Target, an N-acetyltransferase domain-containing protein from Pseudomonadota: MSNWTDPPTLEGGHVTLRPLAPEDRDALLSAAADGRLWELFYTVAPGPETIDDWFAHAFRERGEGRGMPFAVLDAGGSVVGTTRYLRMNRAHRRVEIGGTFYAARAQRTGLNTEAKLLLLTHAFELLDCVCVQFRTDWFNKPSQRAIERLGVKLDGVLRGQRIMPDGRVRDTMVYSVLAHEWQGVKLNLETMLARGGRAK

Starting design, a 77-residue minibinder: GLLTEEQFRLEMRRLFFRLMDELRRSGLSREERRERMRREFEELFEEHGRSAEEFEEIMEIILEHLEAHDNDGYFDN

The target site centred on a hydrophobic surface formed by Leu37, Leu40, Phe41, Tyr42, Trp138 and Phe139, with charges including Arg36, Lys141, Arg145 and Asp166. All structures here were predicted, and each binding outcome came from scoring their interfaces, with nothing measured.

The starting binder docked mainly through helices 1 and 3. On helix 1, Arg13 hydrogen-bonded to the target backbone, while Phe16, Phe17 and Met20 met the target's aromatic rings. Helix 3 covered target Leu37, Phe41 and Tyr42, and Tyr74, in the following loop, lay against target Trp138 and Phe139. Each mutant was made from, and compared with, the best design so far, the incumbent.

## Mutant 1: D72S

D72S was about level with the start by the score and was not kept. On helix 3, Asp72 had formed a salt bridge with target Lys141, whereas serine simply rested against the lysine. The bridge may have been worth little, or been offset by a new hydrogen bond from binder His69 to target Tyr42.

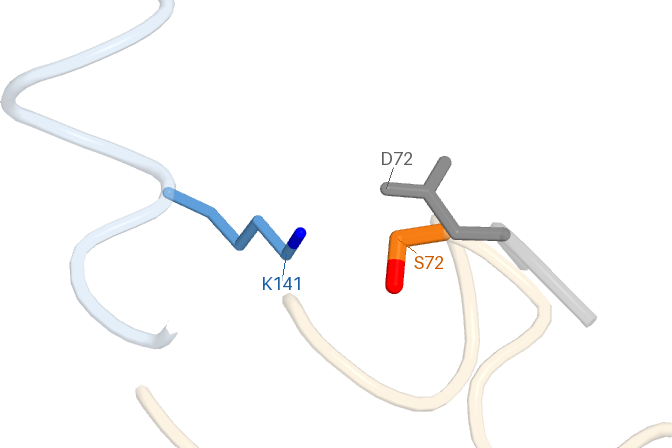
D72S beside target Lys141, with the old side chain gray, the new one orange and the target blue. Here and below, any dashes link polar atoms that lie close in one sampled model; the description keeps to bonds found in a majority of the models.

## Mutant 2: E5Q+M12F+R13Y+F17W

E5Q+M12F+R13Y+F17W was predicted to bind far more weakly. These helix 1 positions had supplied a salt bridge to target Arg36, hydrogen bonds to the target backbone, and packing on Leu40 and the aromatic patch. The mutant could not be placed reliably, and no single substitution could be blamed.

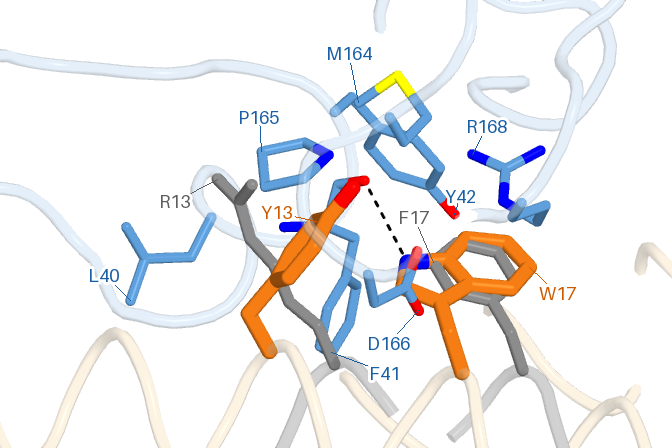
R13Y and F17W among target Leu40, Phe41, Tyr42, Asp166 and Arg168.

## Mutant 3: A68D

A68D was far inferior by the score. Ala68 on helix 3 had only grazed target Lys141, and the mutant gave no trustworthy pose to explain the loss. One possibility is that the new carboxylate sat unfavorably close to binder Asp72, a helical turn away.

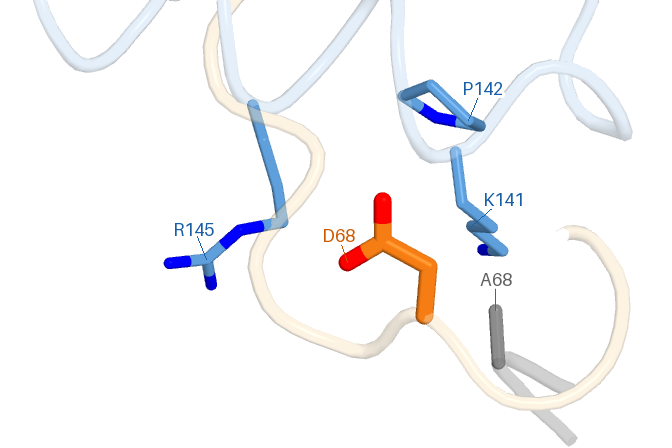
A68D laid onto the earlier design's pose, near target Lys141, Pro142 and Arg145.

## Mutant 4: R9E+R13K+F16L+D72I

Much weaker binding was predicted for R9E+R13K+F16L+D72I, whose position on the target was uncertain. Binder Arg13 had bonded to the backbone of target Leu40 and Thr43, and Phe16 had leaned on target Phe41. Lysine cannot reproduce arginine's spread of hydrogen-bond donors, and leucine lacks a ring, but neither effect was isolated.

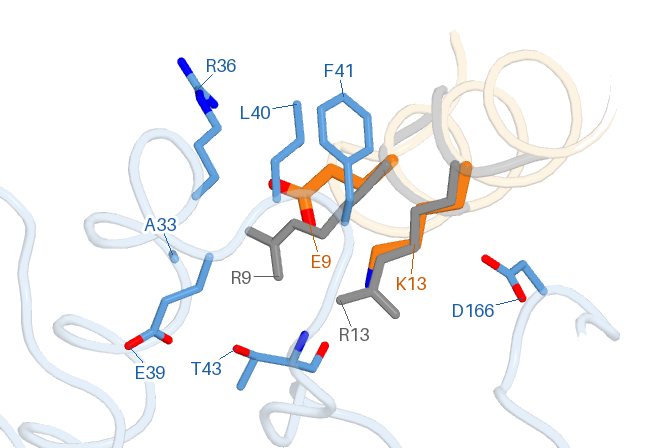
R13K and R9E laid onto the earlier design's pose, near target Arg36, Leu40, Thr43 and Asp166.

## Mutant 5: E6R+F17Y+E57F+A68L

E6R+F17Y+E57F+A68L was inferior by the score, leaving the start as the incumbent. Binder Tyr17 kept its packing and added hydrogen bonds to target Arg168 and the Phe41 backbone. Leu68 settled against target Lys141 and Pro142, while position 57 lost a faint touch on target Leu37. The contacts, mostly gains, did not explain the decline.

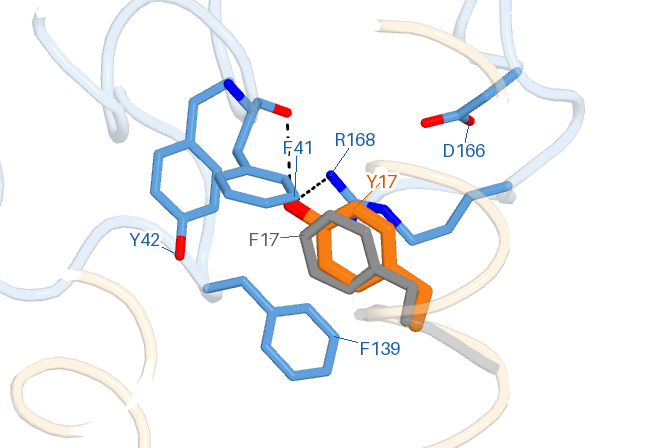
F17Y with target Phe41, Tyr42, Phe139 and Arg168.

## Mutant 6: R9D+I62V+H69I+D72S

R9D+I62V+H69I+D72S was predicted to bind more tightly and became the incumbent. On helix 1, Arg9 had brushed target Arg36, a like charge; Asp9 formed a salt bridge with it and packed against target Leu40. On helix 3, Val62 stayed on target Phe41, Ile69 kept contact with target Phe139 without histidine's hydrogen bond, and Ser72 gave up the bridge to target Lys141. The charge reversal plausibly helped, although the credit belonged to the set.

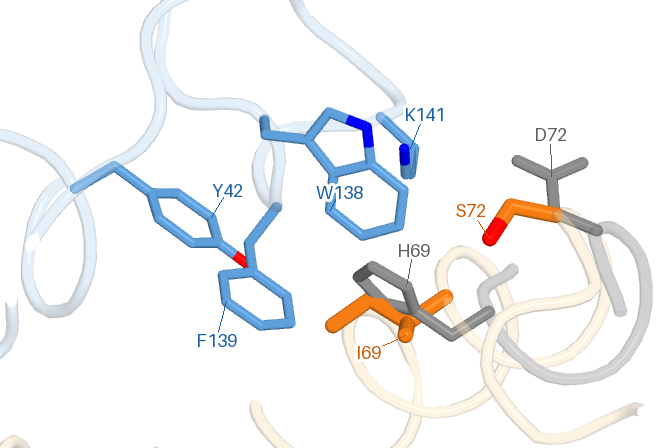
H69I and D72S near target Tyr42, Trp138, Phe139 and Lys141.

## Mutant 7: M20L

M20L was superior by the score and was carried forward. Both side chains reached from helix 1 to target Phe139, so the contacts showed no clear cause. Leucine, branched and less flexible, may have fitted the ring better or lost less freedom on binding.

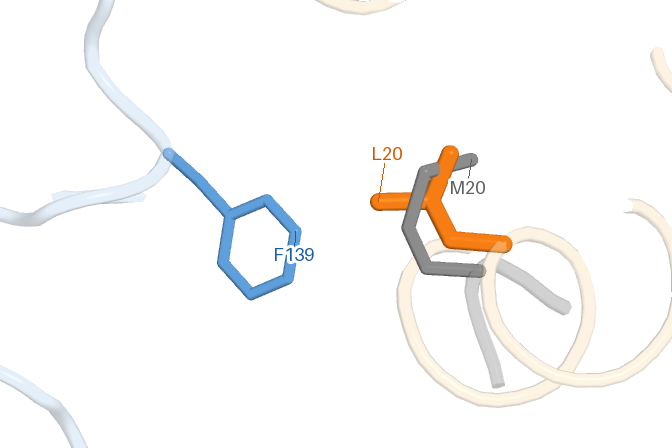
M20L against target Phe139.

## Mutant 8: S26A

S26A left predicted binding essentially unchanged, and the incumbent stayed. Neither serine nor alanine made a lasting contact with the target from this late position in helix 1, which probably explains the indifference.

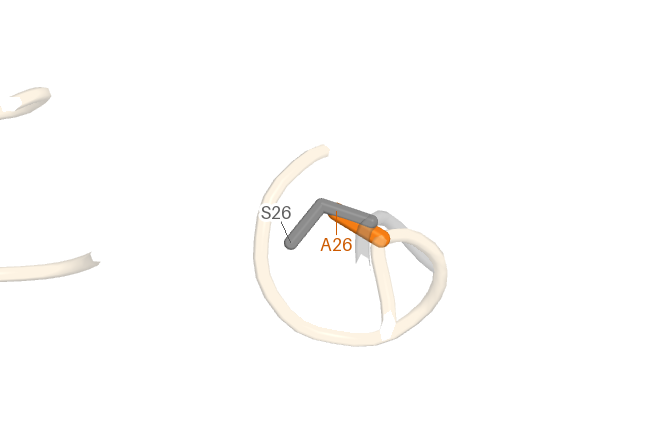
S26A, with no target residue close enough to be drawn.

## Mutant 9: R13W

With R13W, the binder was predicted to bind far more weakly. Arg13 had hydrogen-bonded to the backbone of both target Leu40 and Thr43. Tryptophan kept the first bond, lost the second and spread onto target Met164 and Pro165. The broader packing apparently could not replace arginine's bonding geometry, or its positive charge beside target Asp166.

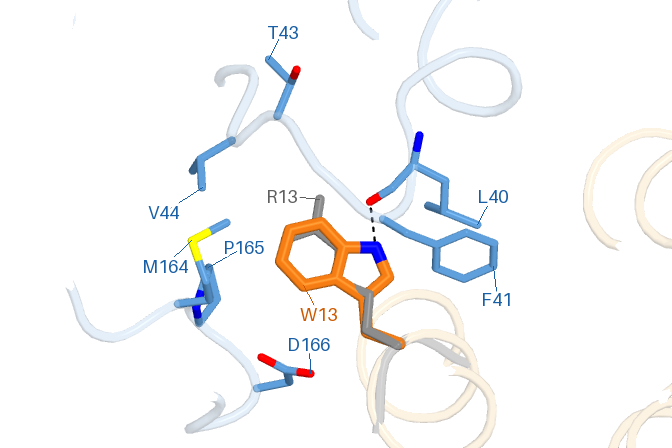
R13W among target Leu40, Thr43, Met164, Pro165 and Asp166.

## Mutant 10: Y74Q

By the score, Y74Q was far inferior. Tyr74 had joined the binder's terminal loop to target Trp138 and Phe139, and with glutamine no dependable binding pose emerged. This suggested that the ring was an anchor, offering a flat surface that a flexible amide could not.

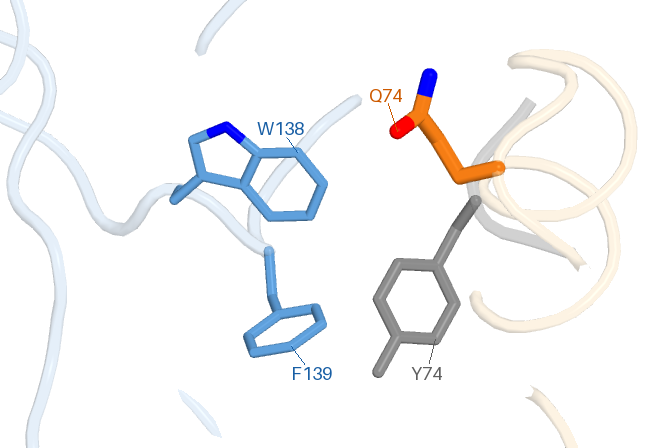
Y74Q laid onto the earlier design's pose, beside target Trp138 and Phe139.

## Mutant 11: E6H+R14Y+E57D+I69V

E6H+R14Y+E57D+I69V was predicted to bind much more weakly. His6 removed a negative charge near target Glu49, but Tyr14 hardly reached target Asp166, where arginine had packed. The shorter Asp57 lost hold of target Leu37, while Val69 remained on target Phe139. Several small packing losses may have added up, though their shares could not be separated.

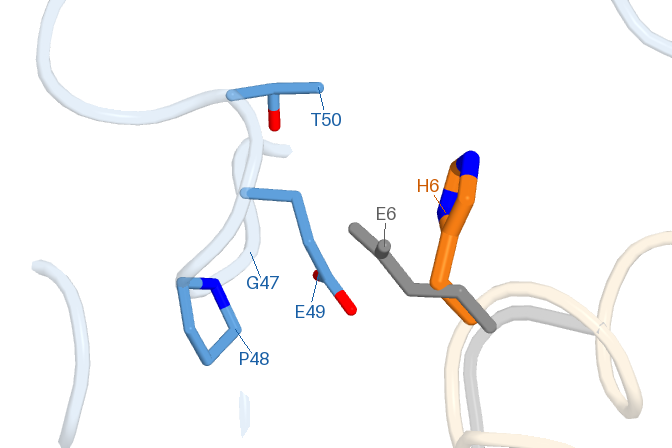
E6H near target Gly47, Pro48, Glu49 and Thr50.

## Mutant 12: A68D

A68D, now made on the design carrying mutants 6 and 7, was superior by the score and became the incumbent. Ala68 had rested on target Pro142; aspartate lay against target Lys141 and formed a salt bridge with Arg145.

The same substitution had been far inferior in mutant 3. The intervening loss of binder Asp72 may have made room for an acid facing this basic patch, although four other positions had also changed.

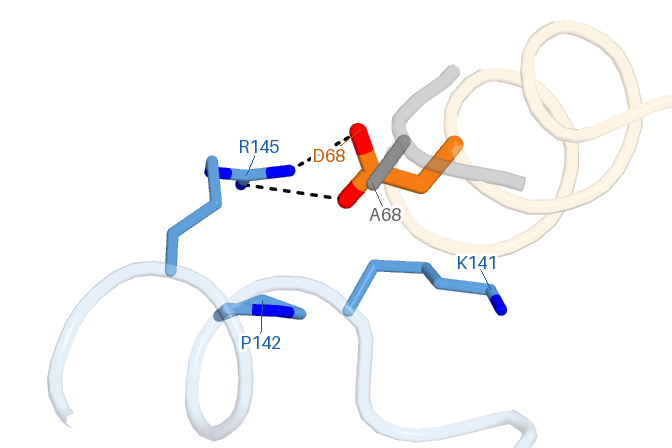
A68D with target Lys141, Pro142 and Arg145.

## Mutant 13: D68V

D68V was predicted to bind more weakly, so Asp68 stayed. Valine packed against target Lys141 and Pro142 but could not pair with Arg145, and elsewhere binder Glu54 lost its bridge to target Arg36. The result supported the idea that, in this background, charge at position 68 was worth more than hydrophobic contact.

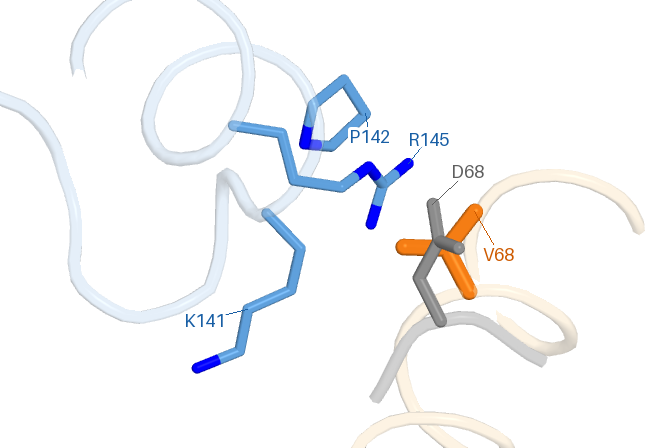
D68V facing target Lys141, Pro142 and Arg145.

## Mutant 14: E6T

E6T roughly tied with the incumbent by the score and was not adopted. Early in helix 1, Glu6 had bonded to the backbone of target Gly47 and Glu49 while sitting near the latter's negative charge. Threonine made only a hydrogen bond to Glu49, so lost contact and relieved repulsion may have cancelled.

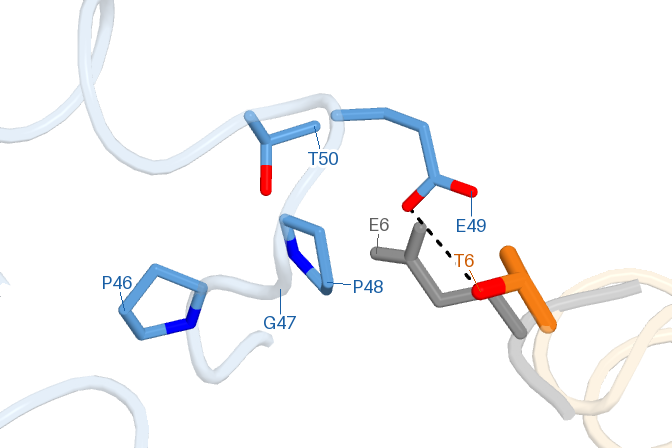
E6T beside the target stretch from Pro46 to Thr50.

## Mutant 15: E6F+R13K+F16I+Y74M

E6F+R13K+F16I+Y74M proved far inferior by the score and yielded no convincing pose. It replaced binder Glu6 and Arg13, both bonded to target backbone, and removed the rings of Phe16 and Tyr74 from the target's aromatic surface. Mutants 9 and 10 made positions 13 and 74 likely suspects, though with different replacements.

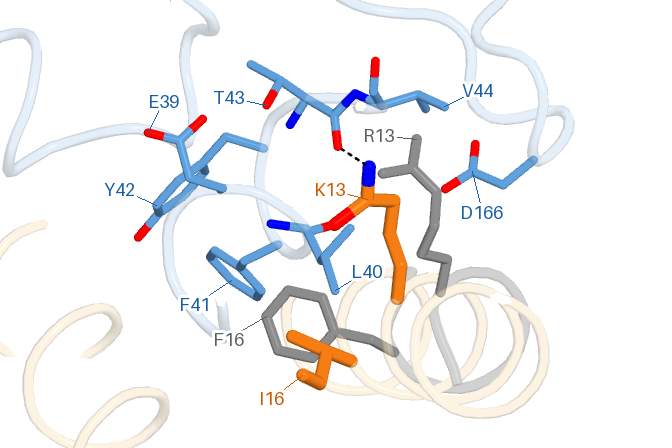
R13K and F16I near target Leu40, Phe41, Tyr42, Thr43 and Asp166.

## Mutant 16: F17H

F17H was predicted to bind more weakly and was set aside. From helix 1, Phe17 had nestled among target Phe41, Tyr42, Phe139 and Arg168. Histidine gained hydrogen bonds to Arg168 and the Phe41 backbone but stopped packing on Phe41. Tyrosine had gained the same bonds in the inferior mutant 5, so this pocket may prefer a nonpolar ring, with new bonds failing to repay the cost of stripping water from a polar group.

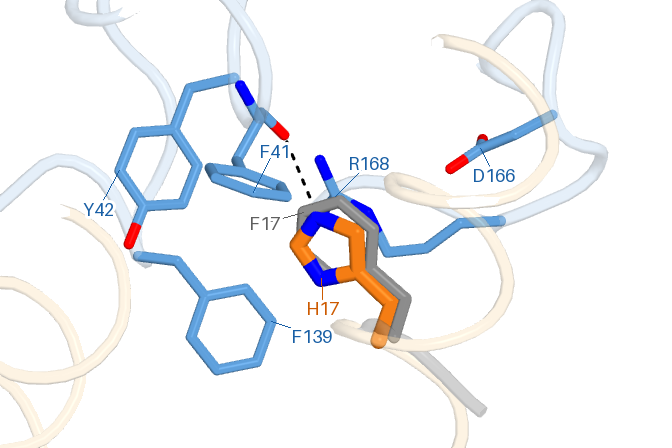
F17H among target Phe41, Tyr42, Phe139 and Arg168.

## The resulting design

Best overall was mutant 12: GLLTEEQFDLEMRRLFFRLLDELRRSGLSREERRERMRREFEELFEEHGRSAEEFEEIMEIVLEHLEDIDNSGYFDN

It carried R9D+M20L+I62V+A68D+H69I+D72S, was far superior to the start by the score, and had a confidently predicted interface.

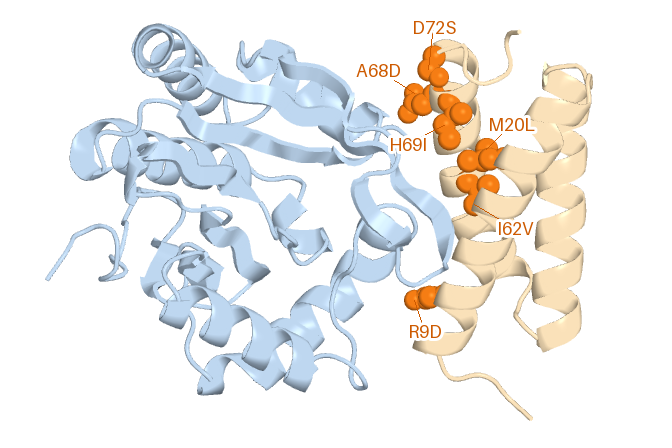
The final complex, with the target pale blue, the binder pale orange and side chains that differ from the start as orange spheres.

The predictions favored a binder that covered the target's aromatic surface with phenylalanine at 17, leucine at 20 and tyrosine at 74, and used arginine at 13 to reach the backbone of target Leu40 and Thr43. Binder Phe16, Ile58, Ile61, Val62, His65 and Ile69 completed the packing, though none was tested alone.

Around that core, the predictions favored acids facing target arginines: Asp68 opposite Arg145, in a background with Ser72, and Asp9 opposite Arg36, which arrived as part of a set. Binder positions 6, 26 and 72 each tolerated a small side chain. The changes to avoid were replacing Arg13, removing the ring at 74, putting a polar ring at 17, trading Asp68 for a hydrophobic residue and, possibly, placing acids at both 68 and 72.